Target, a fungal peptidyl-prolyl cis-trans isomerase: MGKNNAKASGGDKKAKGNQKGGDAKGTDKGKMKGGQSINVRHILCEKFSKKEEALEKIRNGSKFDDVAREYSEDKARAGGSLGWKNKGDLDPSFEEVAYGLEESSTGKPVIGEAKTGFGYHIIMVEGRK

Starting binder, an 89-residue miniprotein: EEEEEYSEEEKREFRKLVKSKPFRKALRKLVKKAKKTIKGDDEEEVKKLALKLLRKLHKAGFFDSANYRLVKRVKKYLIKKLIKLLKSQ

This is the structural model for those sequences.
Amino acid sequence: MGKNNAKASGGDKKAKGNQKGGDAKGTDKGKMKGGQSINVRHILCEKFSKKEEALEKIRNGSKFDDVAREYSEDKARAGGSLGWKNKGDLDPSFEEVAYGLEESSTGKPVIGEAKTGFGYHIIMVEGRK
Amino acid sequence: EEEEEYSEEEKREFRKLVKSKPFRKALRKLVKKAKKTIKGDDEEEVKKLALKLLRKLHKAGFFDSANYRLVKRVKKYLIKKLIKLLKSQ
């Protein structure tokens, strides 16, 4: 059988540590601690491929708000900031994801994704109260 | 119980939007273009088209994505408009 699963010419390392601790990420364990308001940013893209480009930039270390200014089809000039929002203010699918996210900063974002009637969202939360 | 308990302010906001000339002009243009793509019988096709129109209206600045209750109501309005158009064809 062609044993050419090793066309890996050379020698580079592919040290691909998959070790994200916790792919078993309980989505509800005590993260939504009673706050009704969240300070939220998002990147909205109608096209899936555009959202994937934005994700790639974030993975490569670009700041969330900078990527939002370039890619977002909503609130781009504000770096995607929606400001403080209460329960019921946002699409239920978006809101469910957002309320489950840990607080983070645009330089080291913890993100989630949702799909709404407007397209694909990349979401982060900067504060809760 | 299907009414969404909209406040009087929310009802007024919706009516002002859909009765405004800029919105009606934009919607008329979008609906005219949409007639060539919809075949008129499939509820899912109407819903997909309504979402497409909703996105275009949002992009044109008629409402923010954060105003979910208005957006939800506008979407229902668009669906009704499209269904009525198809029945009148």
């Amino acid at each position: 059988m062609g044993k050419n699963n090793a066309k890996a010419s050379g020698g580079d390392k592919k040290a691909k540590g998959n070790q994200k601790g916790g792919d078993a990420k309980g989505t509800d364990k005590g993260k939504m601690k009673g706050g009704q308001s969240i300070n939220v940013r998002h990147i909205l893209c109608e096209k899936f491929s555009k959202k994937e480009e934005a994700l790639e930039k974030i993975r490569n270390g670009s700041k969330f708000d900078d990527v939002a200014r370039e890619y977002s089809e909503d609130k781009a000039r504000a770096g995607g900031s929606l400001g403080w929002k209460n329960k019921g203010d946002l699409d239920p699918s978006f809101e469910e994801v957002a309320y489950g996210l840990e607080e983070s900063s645009t330089g080291k974002p913890v993100i989630g994704e949702a799909k709404t009637g407007f397209g694909y969202h990349i979401i982060m939360v900067e504060g809760r109260k | 119980e299907e009414e969404e308990e909209y406040s009087e302010e929310e009802k007024r906001e919706f009516r002002k939007l859909v009765k405004s000339k800029p919105f009606r002009k934009a919607l008329r243009k979008l609906v005219k273009k949409a007639k060539k793509t919809i075949k008129g019988d499939d509820e899912e096709e109407v819903k997909k088209l309504a979402l497409k129109l909703l996105r275009k209206l949002h992009k044109a600045g008629f409402f923010d994505s954060a105003n979910y209750r208005l957006v939800k109501r506008v979407k229902k309005y668009l669906i009704k408009k499209l269904i009525k158009l198809l029945k009148s064809q």

The target site combines a hydrophobic surface (L44, L82, L90, P92, F94, F118) with H42, H121 and charged loop residues (E46, E73, D74, K75, D89, D91). The binder meets it with helix 3, helix 4 and the loop between them, gathering L54, H58, F63, S65 and V71 around the target's F118. All structures and binding effects here are computed, not measured. Each trial modifies the best design so far, called the parent.

## Trial 1

The replacements are L to I at position 51, R to Q at 55, F to P at 63 and D to G at 64. Their predicted outcome is a destabilized complex, with no reliable pose. In the parent, binder L51 and F63 rest on target G117 and F118, while R55 and D64 form salt bridges with target E46 and K75. Neutralizing both charges and reshaping the loop could each contribute.

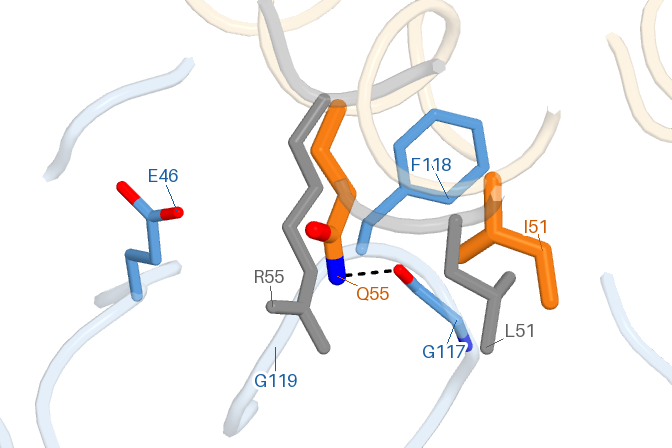
R to Q at 55 and L to I at 51 near target E46, G117 and F118, with old side chains gray, new ones orange and the target blue. Each close-up shows one of several predicted models, with close polar atoms joined by dashes; the description keeps to bonds found in a majority of the models.

## Trial 2

As I read the prediction, H to V at position 58 is a large gain for binding. The histidine hydrogen-bonds to target D74; valine gives up that bond but still packs against D74 and F118. Binder A66 gains a backbone hydrogen bond with target D91, while F63 leaves target F118 and D64 loses its bridge to target K75. The smaller side chain plausibly lets the loop settle differently. This design becomes the parent.

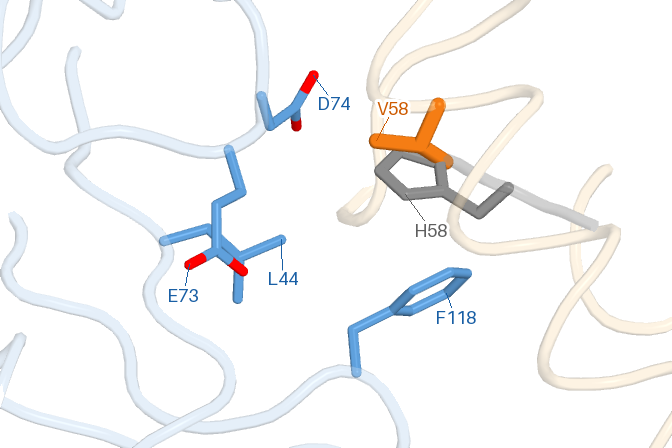
H to V at 58, with target L44, E73, D74 and F118.

## Trial 3

With F to D at position 63, A to Y at 66, N to S at 67 and R to I at 69, predicted affinity comes out far behind the parent's. No dependable pose emerges. Binder F63, N67 and R69 only graze the target, but A66 sits against its F94. Tyrosine may be too large there, and the new aspartate may repel target D74.

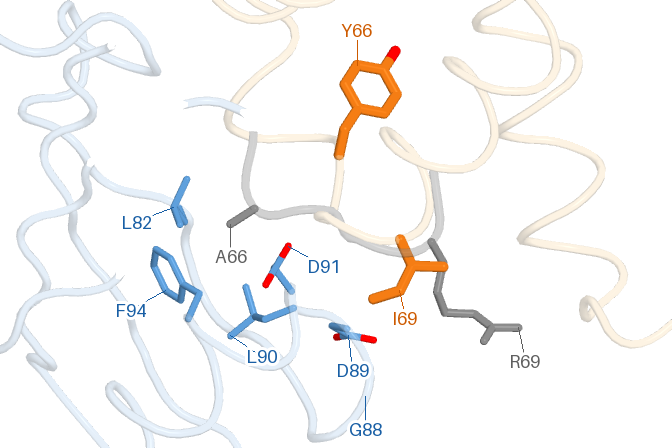
A to Y at 66 and R to I at 69, overlaid on the parent's pose, near target D89, D91 and F94.

## Trial 4

Following L to Q at position 51, D to Q at 64, S to A at 65 and Y to M at 68, the modelled complex is far less stable. Its pose is uncertain. Alanine lacks the hydroxyl that binder S65 offers target D74, and methionine lacks the ring that Y68 lays across target L90, D91 and P92. Glutamine at 64 also cannot keep the parent's salt bridge to target K85. The effects cannot be separated.

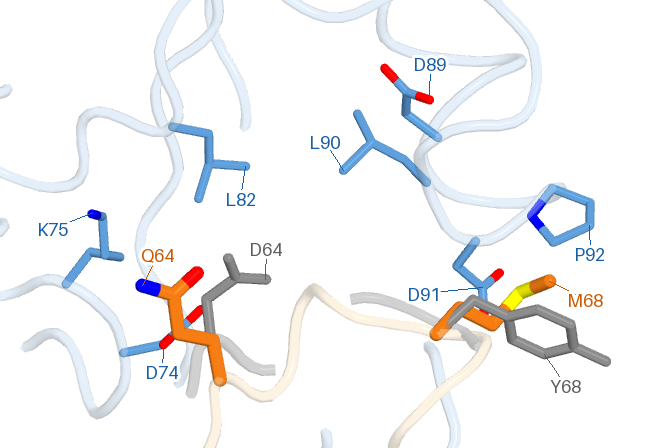
Y to M at 68 and D to Q at 64, with target D74, K75, D91 and P92.

## Trial 5

The replacements K to S at position 59, S to G at 65, A to V at 66 and V to F at 71 bring a large predicted loss in complex formation. No pose can be trusted. Binder K59 only brushes target E73, so the others seem likelier causes. Glycine removes the hydroxyl facing target D74, while the larger residues at 66 and 71 may crowd target F94 and F118.

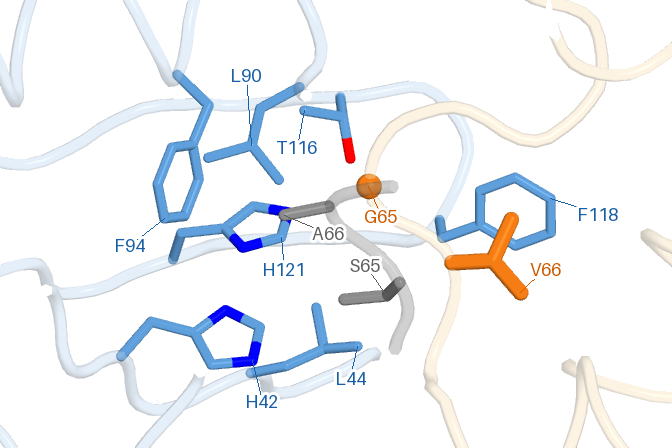
S to G at 65 and A to V at 66, with target L90, F94, F118 and H121.

## Trial 6

Here the replacements are L to S at position 54, A to F at 66, Y to V at 68 and R to S at 69. They are predicted to destabilize the complex greatly, leaving no convincing pose. Shrinking binder L54 and Y68 probably strips cover from target F118 and P92, and phenylalanine may not fit beside target F94.

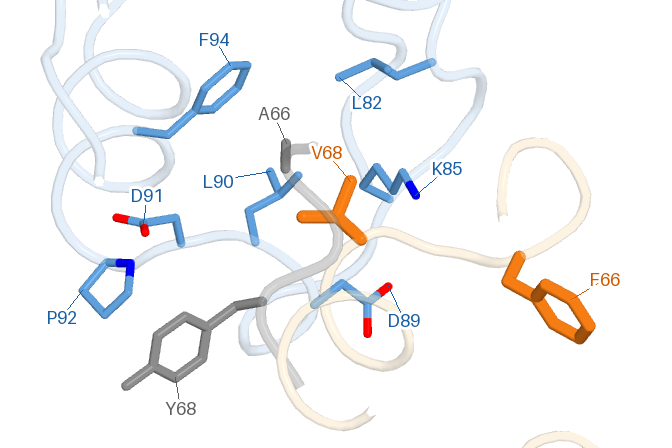
A to F at 66 and Y to V at 68, overlaid on the parent's pose, near target L90, P92 and F94.

## Trial 7

I read D to E at position 42 with A to P at 66 as a predicted loss for binding. Neither residue at 42 has a lasting target contact. Proline keeps the backbone bond to target D91 and extends packing from F94 to H42, L82 and L90, while binder D64 regains target K75. These contacts do not explain the loss, and the parent stays.

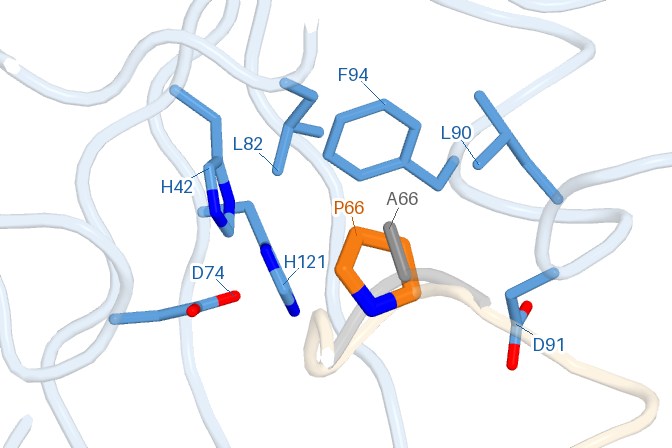
A to P at 66, with target H42, L82, L90 and F94.

## Trial 8

With L to M at position 51, K to R at 59, A to P at 66 and K to R at 84, computed affinity comes out ahead. Methionine reaches target F118, where leucine merely grazes G117. R59 forms a salt bridge with target E73, despite the nearby positive charge of target K50. Proline again adds target H42 and L82 to the F94 contact, and position 84 stays off the interface. Credit cannot be divided here, and all four replacements carry forward.

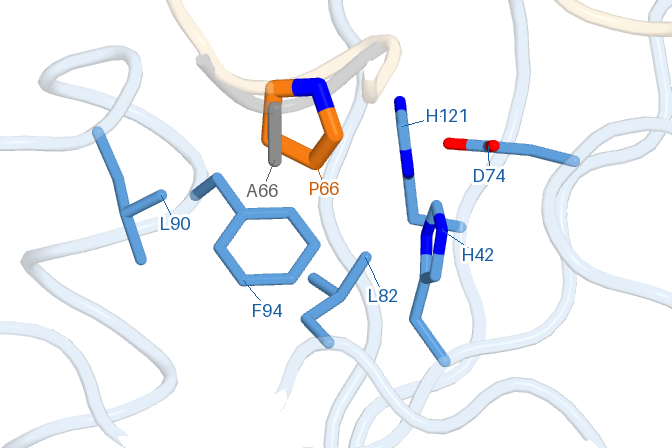
A to P at 66, among target H42, L82, F94 and H121.

## Trial 9

Following L to S at position 49, the predicted complex is much less stable. Neither side chain makes steady contact with the target, so contacts offer no explanation. The leucine may support helix 3 within the binder's fold, a role that small, polar serine would fill poorly.

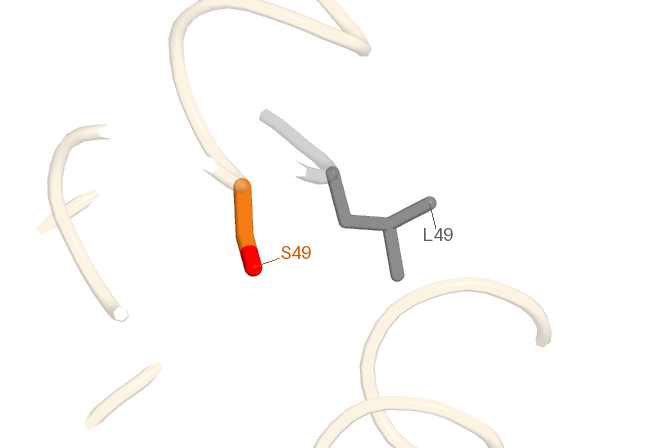
L to S at 49, with no target residue close enough to show.

## Trial 10

The replacements A to M at position 60 and D to T at 64 yield a predicted gain in complex formation. Position 60 has no steady target contact either way. Aspartate at 64 bridges to target K75 and K85 but lies near the like-charged D74; threonine simply packs against K75 and L82. Binder S65 also stops packing on D74. Relief of repulsion may outweigh the lost bridges, though M60 could contribute indirectly. Both replacements enter the parent.

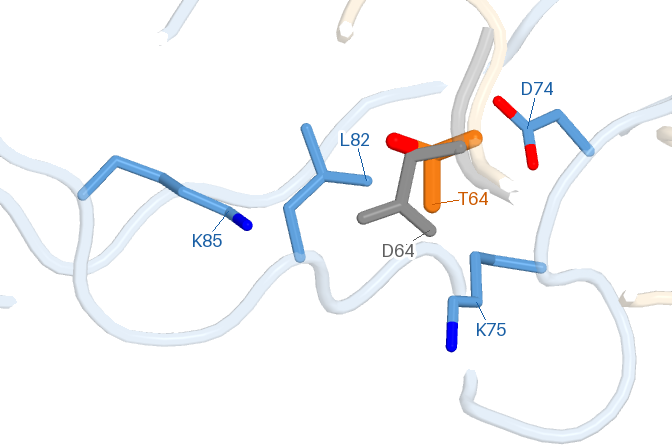
D to T at 64, with target D74, K75, L82 and K85.

## Trial 11

The computed outcome of P to A at position 66 is a destabilized complex. Alanine retains target F94 and the backbone bond to D91 but loses H42, L82 and L90. A new hydrogen bond from binder T64 to target D74 does not compensate. This reversal isolates proline's benefit in this parent, probably from filling the hollow and stiffening the loop. It also casts suspicion on the replacement at 42 in trial 7, although that background differs.

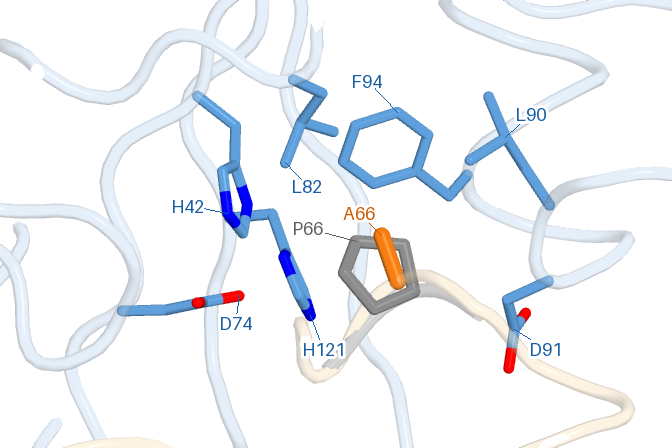
P to A at 66, with target H42, L82, L90 and F94.

## Trial 12

To my eye, K to M at position 35 is a predicted non-event for binding. This helix 2 position has no steady target contact with either side chain, and the parent keeps its lysine.

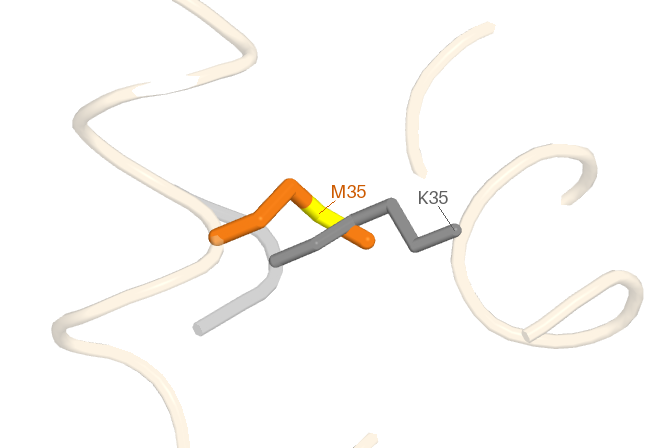
K to M at 35, with no target residue in range.

## Trial 13

With L to V at position 78, expected affinity falls behind the parent's. This helix 4 position is off the interface, yet contacts shift. Binder R59 loses target E73 and P66 loses target L90, while Y68 gains L90 packing and a backbone bond to target D89. The shorter side chain may alter how the helices sit together.

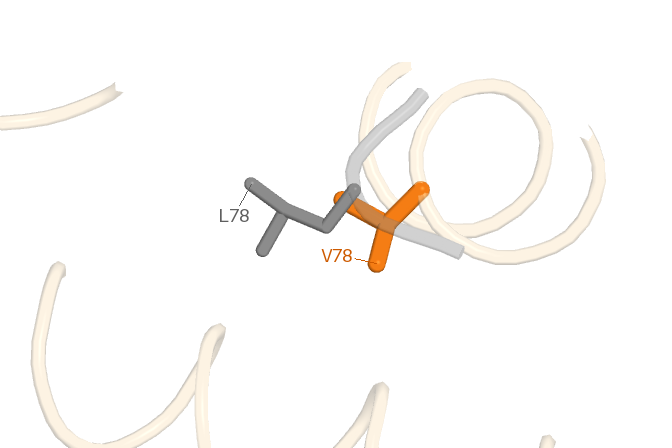
L to V at 78, too far from the target for any of its residues to appear.

## Trial 14

Following R to N at position 59 and T to H at 64, the modelled complex is less stable. Histidine keeps the packing on target K75 and L82 and adds a hydrogen bond to K85. Short, neutral asparagine hardly reaches target E73. The lost salt bridge is a plausible cause, though histidine may carry its own cost.

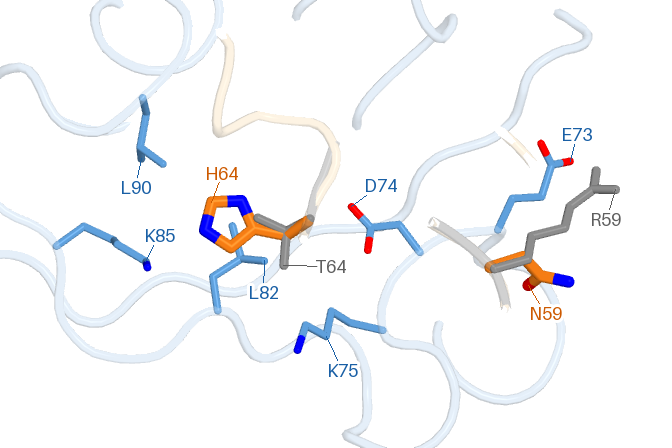
T to H at 64 and R to N at 59, with target E73, K75, L82 and K85.

## Trial 15

The replacements L to F at position 54, R to Q at 55, V to H at 58 and R to E at 59 cause a large predicted loss in complex formation. No reliable pose remains. Both arginines that pair with target E46 and E73 disappear, and a glutamate arrives by E73. Phenylalanine may crowd target F118, and histidine undoes the replacement from trial 2.

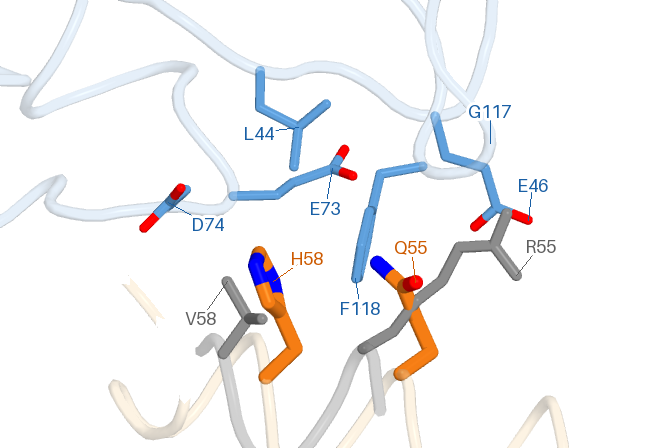
R to Q at 55 and V to H at 58, overlaid on the parent's pose, near target E46, D74 and F118.

## Trial 16

Together, K to M at position 35 and R to L at 73 are predicted to leave the complex about as stable as before. Neither binder position engages the target steadily, before or after, and the parent is retained.

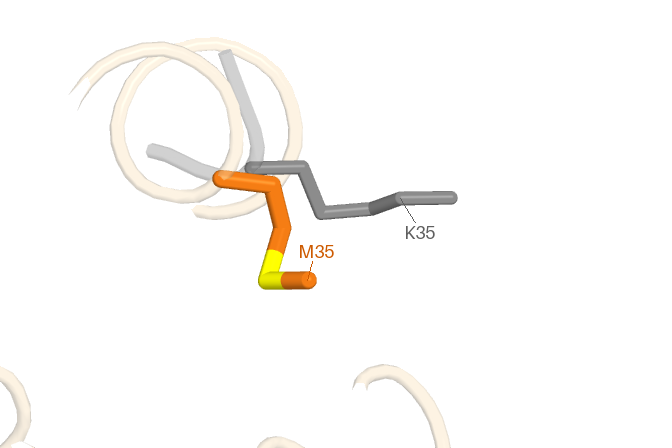
K to M at 35, with no target residue nearby.

## What the predictions favor

The best design is the one from trial 10: EEEEEYSEEEKREFRKLVKSKPFRKALRKLVKKAKKTIKGDDEEEVKKLAMKLLRKLVRMGFFTSPNYRLVKRVKKYLIKKLIRLLKSQ

It carries M51, V58, R59, M60, T64, P66 and R84. Its modelled interface is confident, and it is predicted to bind far better than the start.

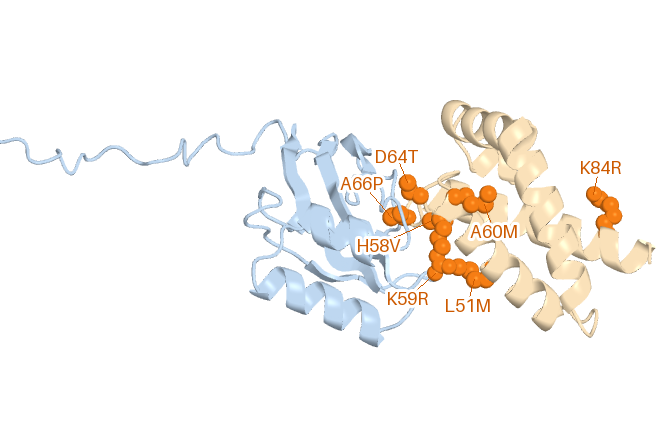
The final complex, with the target pale blue, the binder pale orange and changed side chains as orange spheres.

The predictions favor moderately sized hydrophobic side chains around target F118, supplied by binder M51, L54, V58 and V71. They also favor proline at 66, against target H42, L82, L90 and F94, with its backbone bonded to D91. Valine at 58 and proline at 66 each have support from a single replacement.

The other preferences rest on contacts and grouped replacements. Arginines at 55 and 59 pair with target E46 and E73, and serine at 65 hydrogen-bonds to target D74. A small neutral threonine at 64 lies against target K75 and L82, and tyrosine at 68 covers target D91 and P92.

The predictions argue against histidine at 58 and, less directly, against aromatic bulk at 66 or acidic residues facing target E73 and D74. They also favor keeping binder L49 and L78, which matter without steady target contact, whereas the changes tried at binder positions 35 and 73 make little difference.